# Reading a nanobody interface on a molybdenum ABC transporter protein

The surface our binder covers is mostly helical, with acidic side chains beside a hydrophobic patch and loops along the edges. It belongs to the molybdenum ABC transporter ATP-binding protein of Rhodospirillum rubrum. The binder is a nanobody, a single antibody domain with three variable loops, CDR1 to CDR3.

Target sequence: MDDEGLPRFAGVVYDQEEGIDALVGDFVEGLLARKLRVGGLLQGREPDAEGVTRTVVRVIGKARRIVISQNLGRHSTACSIDSAAIAEAAVALRQALEERPALIVGNRFGHLELEGAGMSEEMLDILASGTPFLIPVARRFEEGWRRFTGDMGDLLDPRPAALTAWFEALAPVTA

Starting binder: EVQLVESGGGVVQPGGSLRLSCVASRIDISSHLMAWYRQTPGNQRDWLATIGSSGATLYADSVKGRFTVSRDNAKNTVYLQMNSLRPEDTALYYCRDLKNNYWGQGTLVTVSS

Here is the predicted structure of the unmutated complex.
Amino acid sequence: MDDEGLPRFAGVVYDQEEGIDALVGDFVEGLLARKLRVGGLLQGREPDAEGVTRTVVRVIGKARRIVISQNLGRHSTACSIDSAAIAEAAVALRQALEERPALIVGNRFGHLELEGAGMSEEMLDILASGTPFLIPVARRFEEGWRRFTGDMGDLLDPRPAALTAWFEALAPVTA
Amino acid sequence: EVQLVESGGGVVQPGGSLRLSCVASRIDISSHLMAWYRQTPGNQRDWLATIGSSGATLYADSVKGRFTVSRDNAKNTVYLQMNSLRPEDTALYYCRDLKNNYWGQGTLVTVSS
């Protein structure tokens, strides 16, 4: 990790779930179109065959989808979290780090990570590595993200220009 | 009763070293994120370092290169090795279990000229 004293990670702090996955997905697609290597996880929500909403993460650059939670039924706000799927996603994050991409994207910083569970260990490794890292953080988890990172890194508005400006400012790594 | 007990604080000259320990009792911290903080009178607690269960670490810029956090899960203990101490490092040092949000009682470090 480069110890120039500049953090190379950011949380994208959002208030509304609608649109955050498209924002991050479009940003990643823009980087891929520029031939930059991007790894990590993109989150989305989709109905199953019965119309019950489920949360899926896609491993960037791989033909792999992991269902990590789903609602417990029609007309329910309760969800089940698949612990084995979370572990599978964590392995994918670690593999992404080993590939040394230009950017790693985390799917979410949430309740599990705040408690030191979920993918928190993999995220710590990425933060310490100096590999650029970007992750959506719901407003309600912003304080926890600040604790997790020791109030380091950037907090970005959920806007394309903010993400682009952050990434372009990180460093002229090429040579 | 669940407790985190810090020890190893004391008085040291500038440029000196100290090793702090944080021993947990009545809770197994081997799978928990653990952190060190410090506090001077009249100020909020400042984060210093975090360590994961597998040894991943993250440091505040103010201590990077001088302080090293480590753990011994067999002893249910987290350490903070502090080198090249400065008068500005004088503070009450706390460990924290980030999973359960438990704090220790603190151990005092004084770096006196």

All structures and outcomes here are computed, and none has been measured at the bench. Residues are numbered sequentially along each chain, without an antibody numbering scheme. Each candidate mutates the reference, the best binder so far, and is compared with it.

## CDR1, CDR3 and the target's E115 and G116

We begin with L33I, L98I and K99R. In the starting binder, L33 rests on target G116 and F148, L98 grazes target L114 and E115, and K99 lies against E115. The way I see it, the trio is a predicted loss for binding. No reliable pose emerges, so we cannot trace the cause. Each mutation preserves chemical class, which suggests that shape matters somewhere among them.

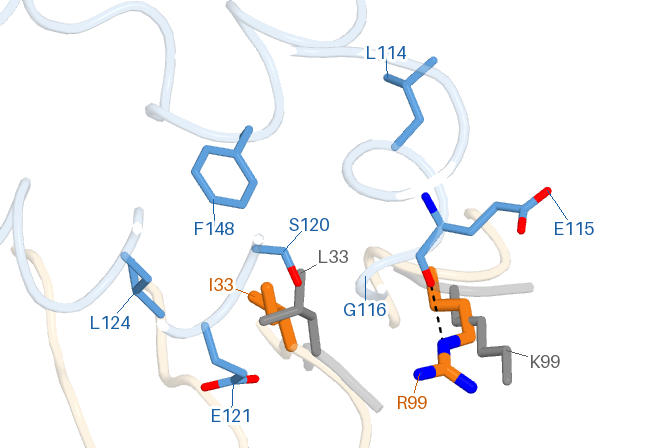
L33I and K99R near target E115, G116 and F148, with old side chains gray, new ones orange and target residues blue. Only one of the repeated predictions is pictured each time, with dashes for its possible hydrogen bonds; the discussion ignores those that don't recur across predictions.

## CDR2 and the helix carrying E121

The next candidate combines S31G, S53P and A56S. Binder S31 brushes target G116, S53 makes a backbone hydrogen bond to target E121, and A56 sits on target L124 and D125. This variant is predicted to engage the target far more strongly than the reference does, and it becomes the new reference.

S56 now hydrogen-bonds to target D125 and to both the side chain and backbone of E121, while still touching L124. P53 settles on G116, binder S54 packs against E121, and G31 stays marginal. A hydroxyl suits these carboxylates and proline may steady the loop, although this comparison cannot divide the credit.

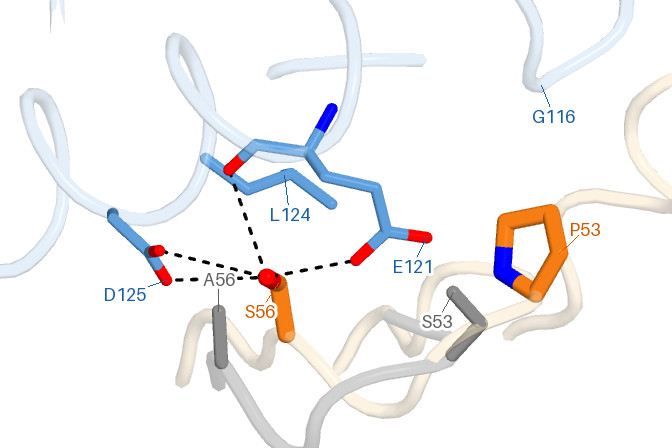
A56S and S53P with target G116, E121, L124 and D125.

Now take S54T with L58R. Binder S54 leans on target E121 and hydrogen-bonds to it through the backbone, while L58 covers target L124, L127, A128 and T149. Predicted affinity after the pair: sharply reduced. The complex has no dependable pose. Putting a charge on a largely hydrophobic patch is a plausible cause, but the threonine may contribute.

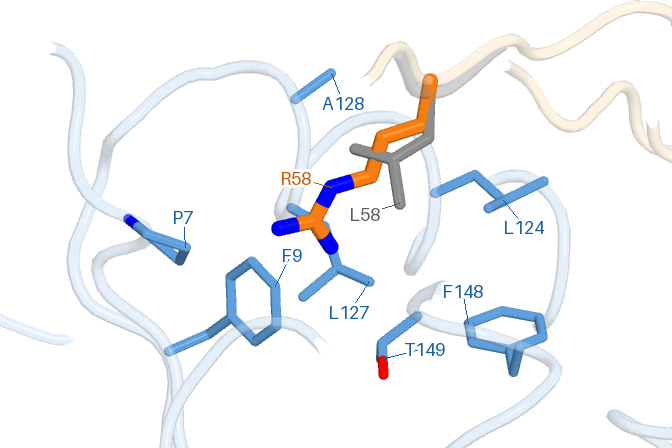
L58R laid onto the reference pose, near target L124, L127, A128 and T149.

P53G alone replaces the proline lying on target G116. As I read the prediction, this is a large loss for binding. G53 makes a backbone hydrogen bond to target E121, but the packing on G116 goes, and binder L33 loses contact with target L114. Proline restricts the backbone and glycine frees it, so the ring probably supplies both a contact and a useful loop shape.

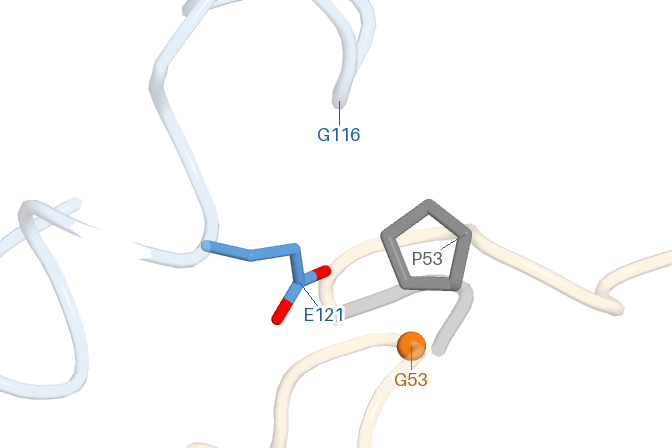
P53G with target G116 and E121.

## Around the target's R147 and F148

L98F enlarges a CDR3 leucine that, in the reference, packs against target R147. The L98F variant is expected to engage the target much less strongly than the reference. The binder adopts a different pose, with F98 on target T149, G150 and M152. The ring may not fit where leucine did, and its new contacts evidently do not compensate.

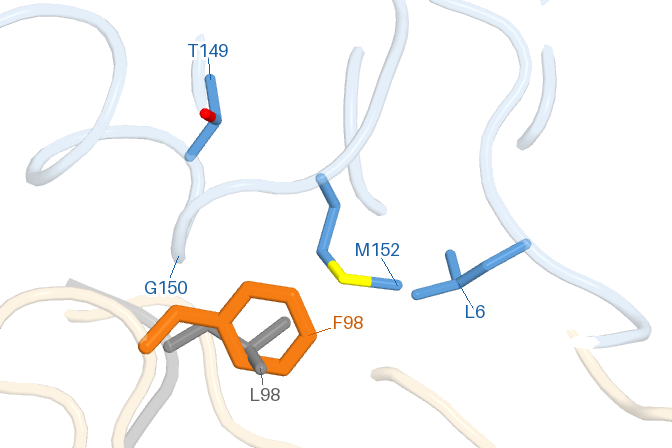
L98F with the old binder laid onto the new pose, near target T149, G150 and M152.

T50Y changes a CDR2 threonine that only lightly touches target L124, R147 and F148. Computed affinity after T50Y: greatly reduced. No convincing pose is found. Light contact need not mean spare room, and tyrosine is probably too bulky here.

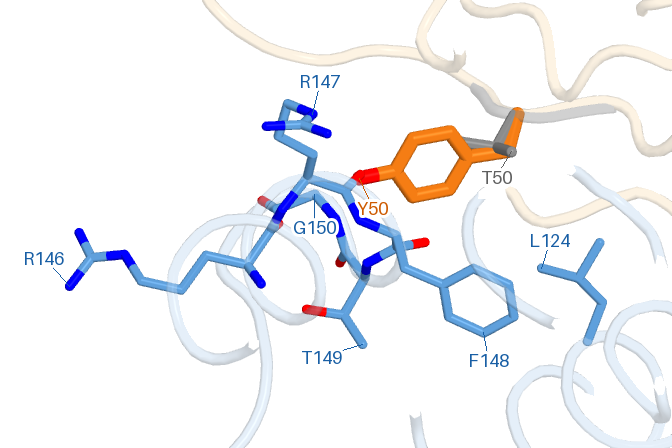
T50Y laid onto the reference pose, near target L124, R147 and F148.

Consider L33Y with L58V. Binder L33 contacts target L114, G116 and F148, and L58 spans the patch around target L124 and L127. To my eye, the pair is a heavy predicted loss, and the model cannot place the binder with confidence. Tyrosine could crowd one site while valine underfills the other, but we cannot separate the two.

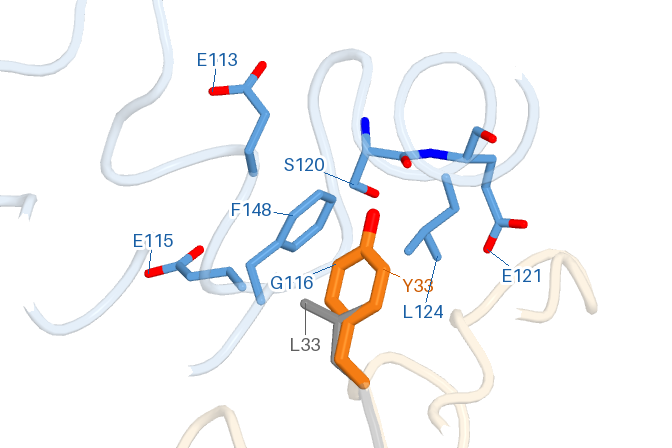
L33Y laid onto the reference pose, near target G116, L124 and F148.

## The loops facing G116 and E121

Next come G31M, P53R and G55E. Binder G31 skims target E115 and G116, P53 rests on G116, and G55 just reaches target E121. This variant is modelled as binding less strongly than the reference.

R53 hydrogen-bonds to target S120 and the G116 backbone, and meets E121 through packing and a backbone hydrogen bond. M31 and E55 remain peripheral. Binder S54 trades packing on E121 for a hydrogen bond, and L58 loses target T149. Extra hydrogen bonds do not guarantee a gain: losing proline, or placing an acid near E121, may outweigh them.

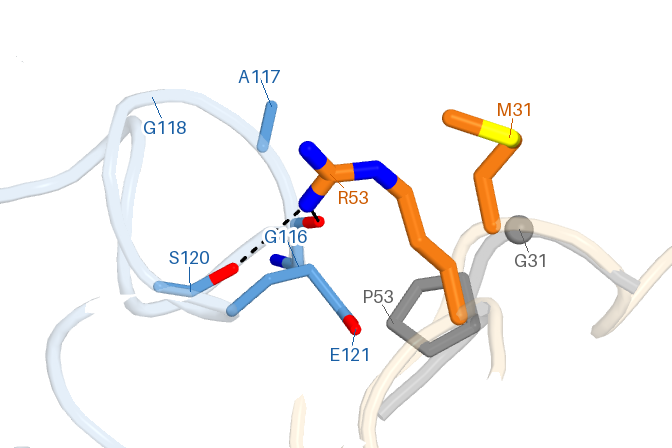
P53R and G31M with target G116, S120 and E121.

S56M replaces the serine that hydrogen-bonds to target E121 and D125 and touches L124. Predicted affinity after S56M: much reduced. No trustworthy pose remains. Methionine has no side-chain hydrogen-bond donor, so it probably adds bulk beside two carboxylates while satisfying neither.

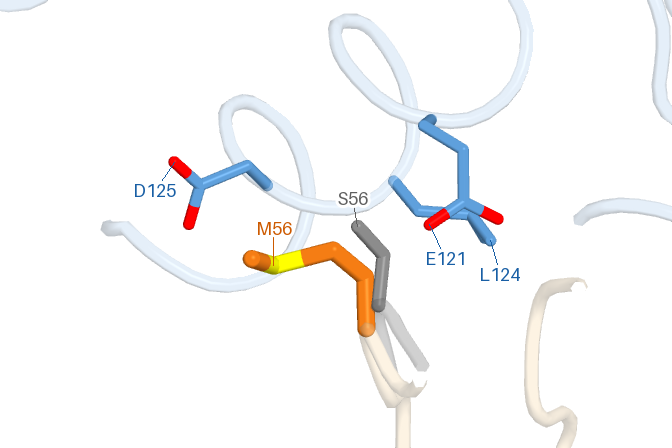
S56M with target E121, L124 and D125.

## CDR3 and the target's R147

R96A and L98R change two binder residues that pack on target R147, with R96 bringing a like charge close to it. I read the pair as a large predicted loss. There is no confident placement to inspect. Removing one positive charge while adding another nearby may leave the repulsion in place, and both original contacts are put at risk.

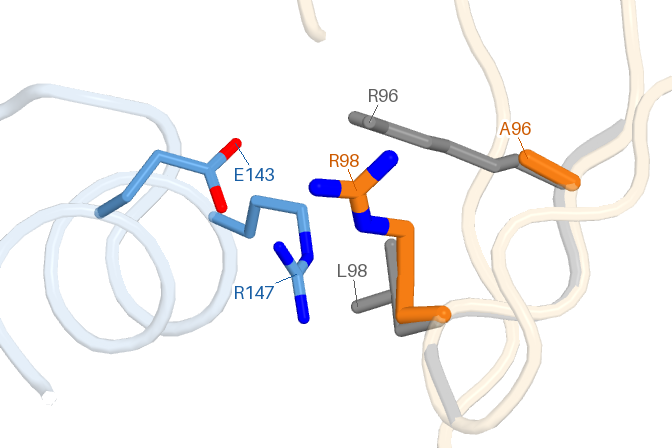
L98R and R96A laid onto the reference pose, near target E143 and R147.

Another candidate joins G31R, L58R and L98F. Binder G31 lies at the fringe of target E115 and G116, L58 on the hydrophobic patch, and L98 on target R147. The variant is predicted to engage far less strongly than the reference.

The pose shifts. R31 hydrogen-bonds to the target's G116 backbone, R58 lies on target S129 near the like-charged R8, and F98 touches target M152 and forms a backbone-to-backbone hydrogen bond with G150. L98F also moves the binder on its own, so it may be enough to explain this result.

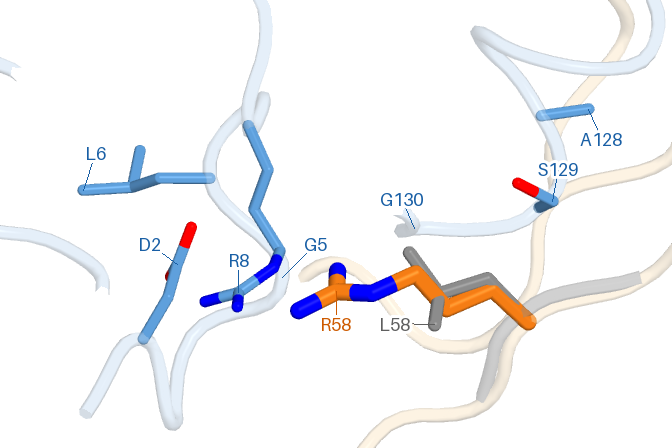
L58R with the old binder laid onto the new pose, near target R8 and S129.

N101D puts an acid in place of a CDR3 asparagine that only grazes target R147. Modelled affinity after N101D: improved. The candidate becomes the reference. D101 itself holds no steady target contact, although binder L58 gains one with target M152. A negative charge near target R147 and binder R96 might ease their repulsion, but the contacts do not establish this.

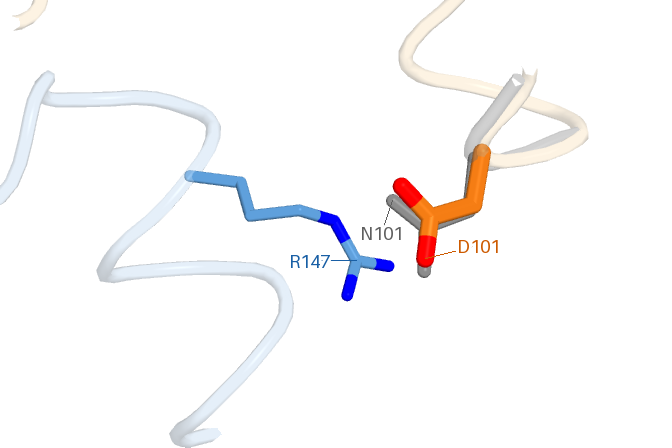
N101D with target R147.

## CDR1 and CDR2 across the acidic and hydrophobic surfaces

S56H offers another replacement for the serine bonded to target E121 and D125. The way I see it, this is a predicted non-event for binding, and the reference keeps serine. H56 packs on both acids, hydrogen-bonds to D125 and retains a backbone hydrogen bond to E121. Binder S54 and G55 gain hydrogen bonds to E121, while S54 loses its packing there and L58 loses target T149 and M152. Set beside methionine, histidine suggests that bulk is tolerable if the side chain can donate a hydrogen bond.

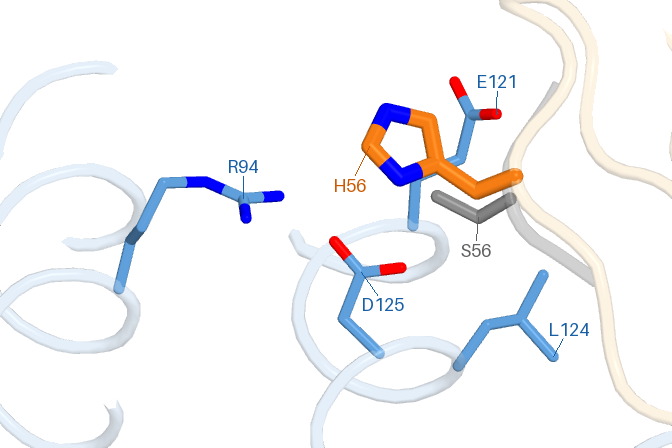
S56H with target E121, L124 and D125.

Now combine G31A, L33V and Y59I. Binder L33 packs on target L114, G116 and F148, whereas G31 only brushes target E115 and G116, and Y59 target M152. This variant is expected to bind less strongly than the reference.

V33 keeps only F148, and binder L58 loses target L124. A31 and I59 stay marginal. Binder W47 gains packing on target T149 and T50 a hydrogen bond to the F148 backbone. Valine's shorter reach is a reasonable suspect, though it is not tested alone.

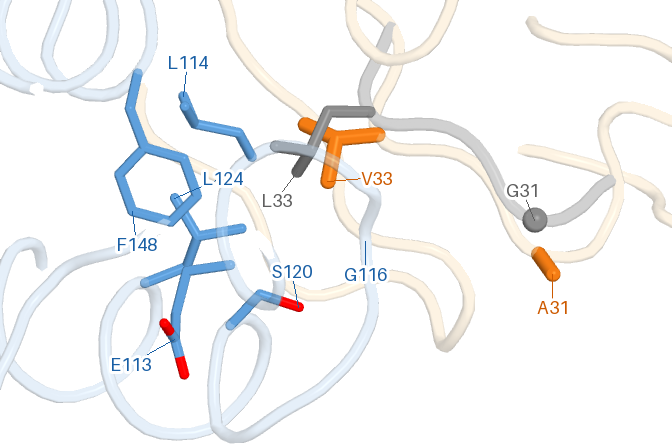
L33V and G31A with target L114, G116 and F148.

H32L and S54K come together. Binder H32 hardly reaches target E115, and S54 has packing and a backbone hydrogen bond with target E121. Predicted affinity after the pair: improved. Both mutations enter the reference.

L32 and K54 keep their predecessors' contacts. The gains appear in CDR3, where L98 makes a backbone hydrogen bond to target R147 and D101 packs against it. Lysine may complement the acidic surface, but the local contacts do not explain the gain, and neither mutation can claim it alone.

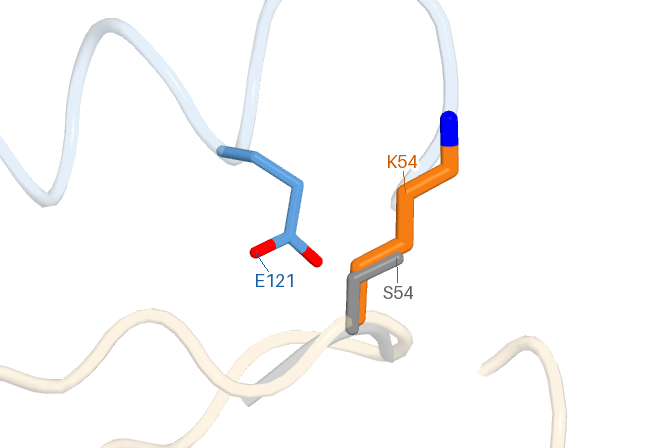
S54K with target E121.

L32P and Y59F alter binder residues that just skim target E115 and M152, respectively. I take the pair to leave predicted binding about unchanged, so the reference stands. Both new residues remain peripheral, which probably explains the tolerance. Binder P53 gains packing on target E121, while D101 loses its packing on target R147.

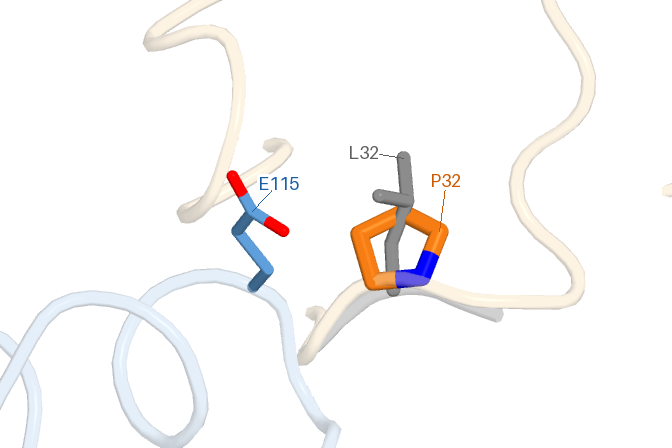
L32P with target E115.

L33W enlarges the leucine resting on target G116 and F148. The L33W variant is predicted to engage the target far less strongly than the reference. W33 keeps both contacts, adds target S120 and L124, and hydrogen-bonds to the target's E113 backbone. However, binder S56 loses its bond to the E121 backbone, and L58 loses target M152. The large ring probably gains its contacts by disturbing how CDR2 sits.

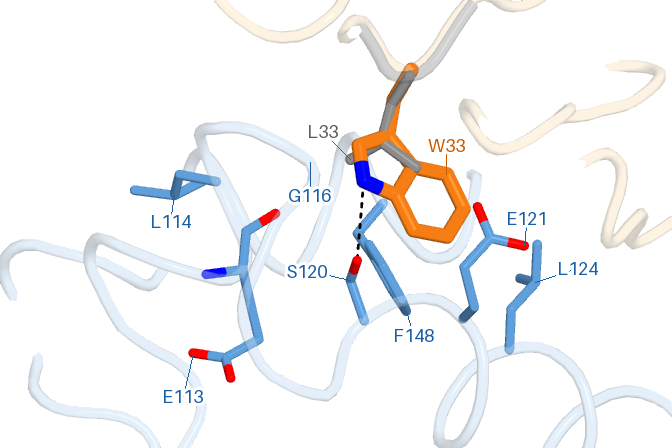
L33W with target E113, G116, S120, L124 and F148.

## The whole interface

The best design is the reference established by H32L and S54K, which also carries S31G, S53P, A56S and N101D. It is predicted to bind far better than the starting nanobody, with a confidently modelled interface.

Final binder: EVQLVESGGGVVQPGGSLRLSCVASRIDISGLLMAWYRQTPGNQRDWLATIGPKGSTLYADSVKGRFTVSRDNAKNTVYLQMNSLRPEDTALYYCRDLKNDYWGQGTLVTVSS

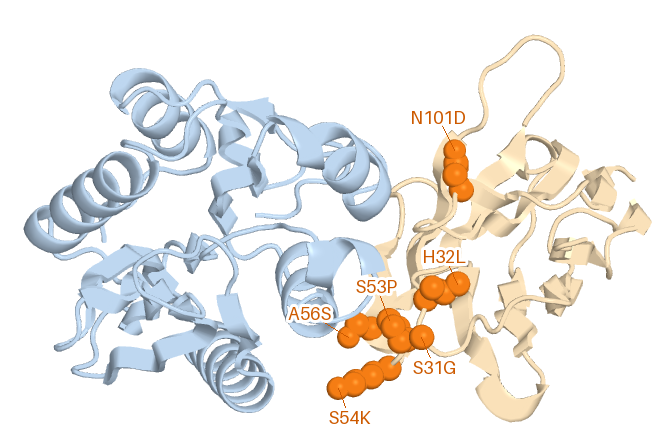
The final complex, with the target pale blue, the binder pale orange and side chains that differ from the start as orange spheres.

What does this target want? In CDR2, the predictions favor proline at binder position 53 against target G116, and a hydrogen-bond donor, serine or histidine, at 56 beside target E121 and D125. Lysine at 54 suits the design, though its own contribution is unresolved.

They also favor leucine at binder positions 33, 58 and 98, facing target F148, the L124 and L127 patch, and R147, respectively. Every candidate replacing one of these fares worse, although position 58 is never changed alone. Framework W47 adds packing on target G150 and M152. In the final model, binder K99 forms a salt bridge with target E115, and D101 forms one with R147.

The predictions argue against large aromatics at binder positions 33, 50 and 98, glycine at 53, methionine at 56 and, less certainly, a positive charge at 58. They favor preserving the fit of the central side chains over adding contacts through bulk.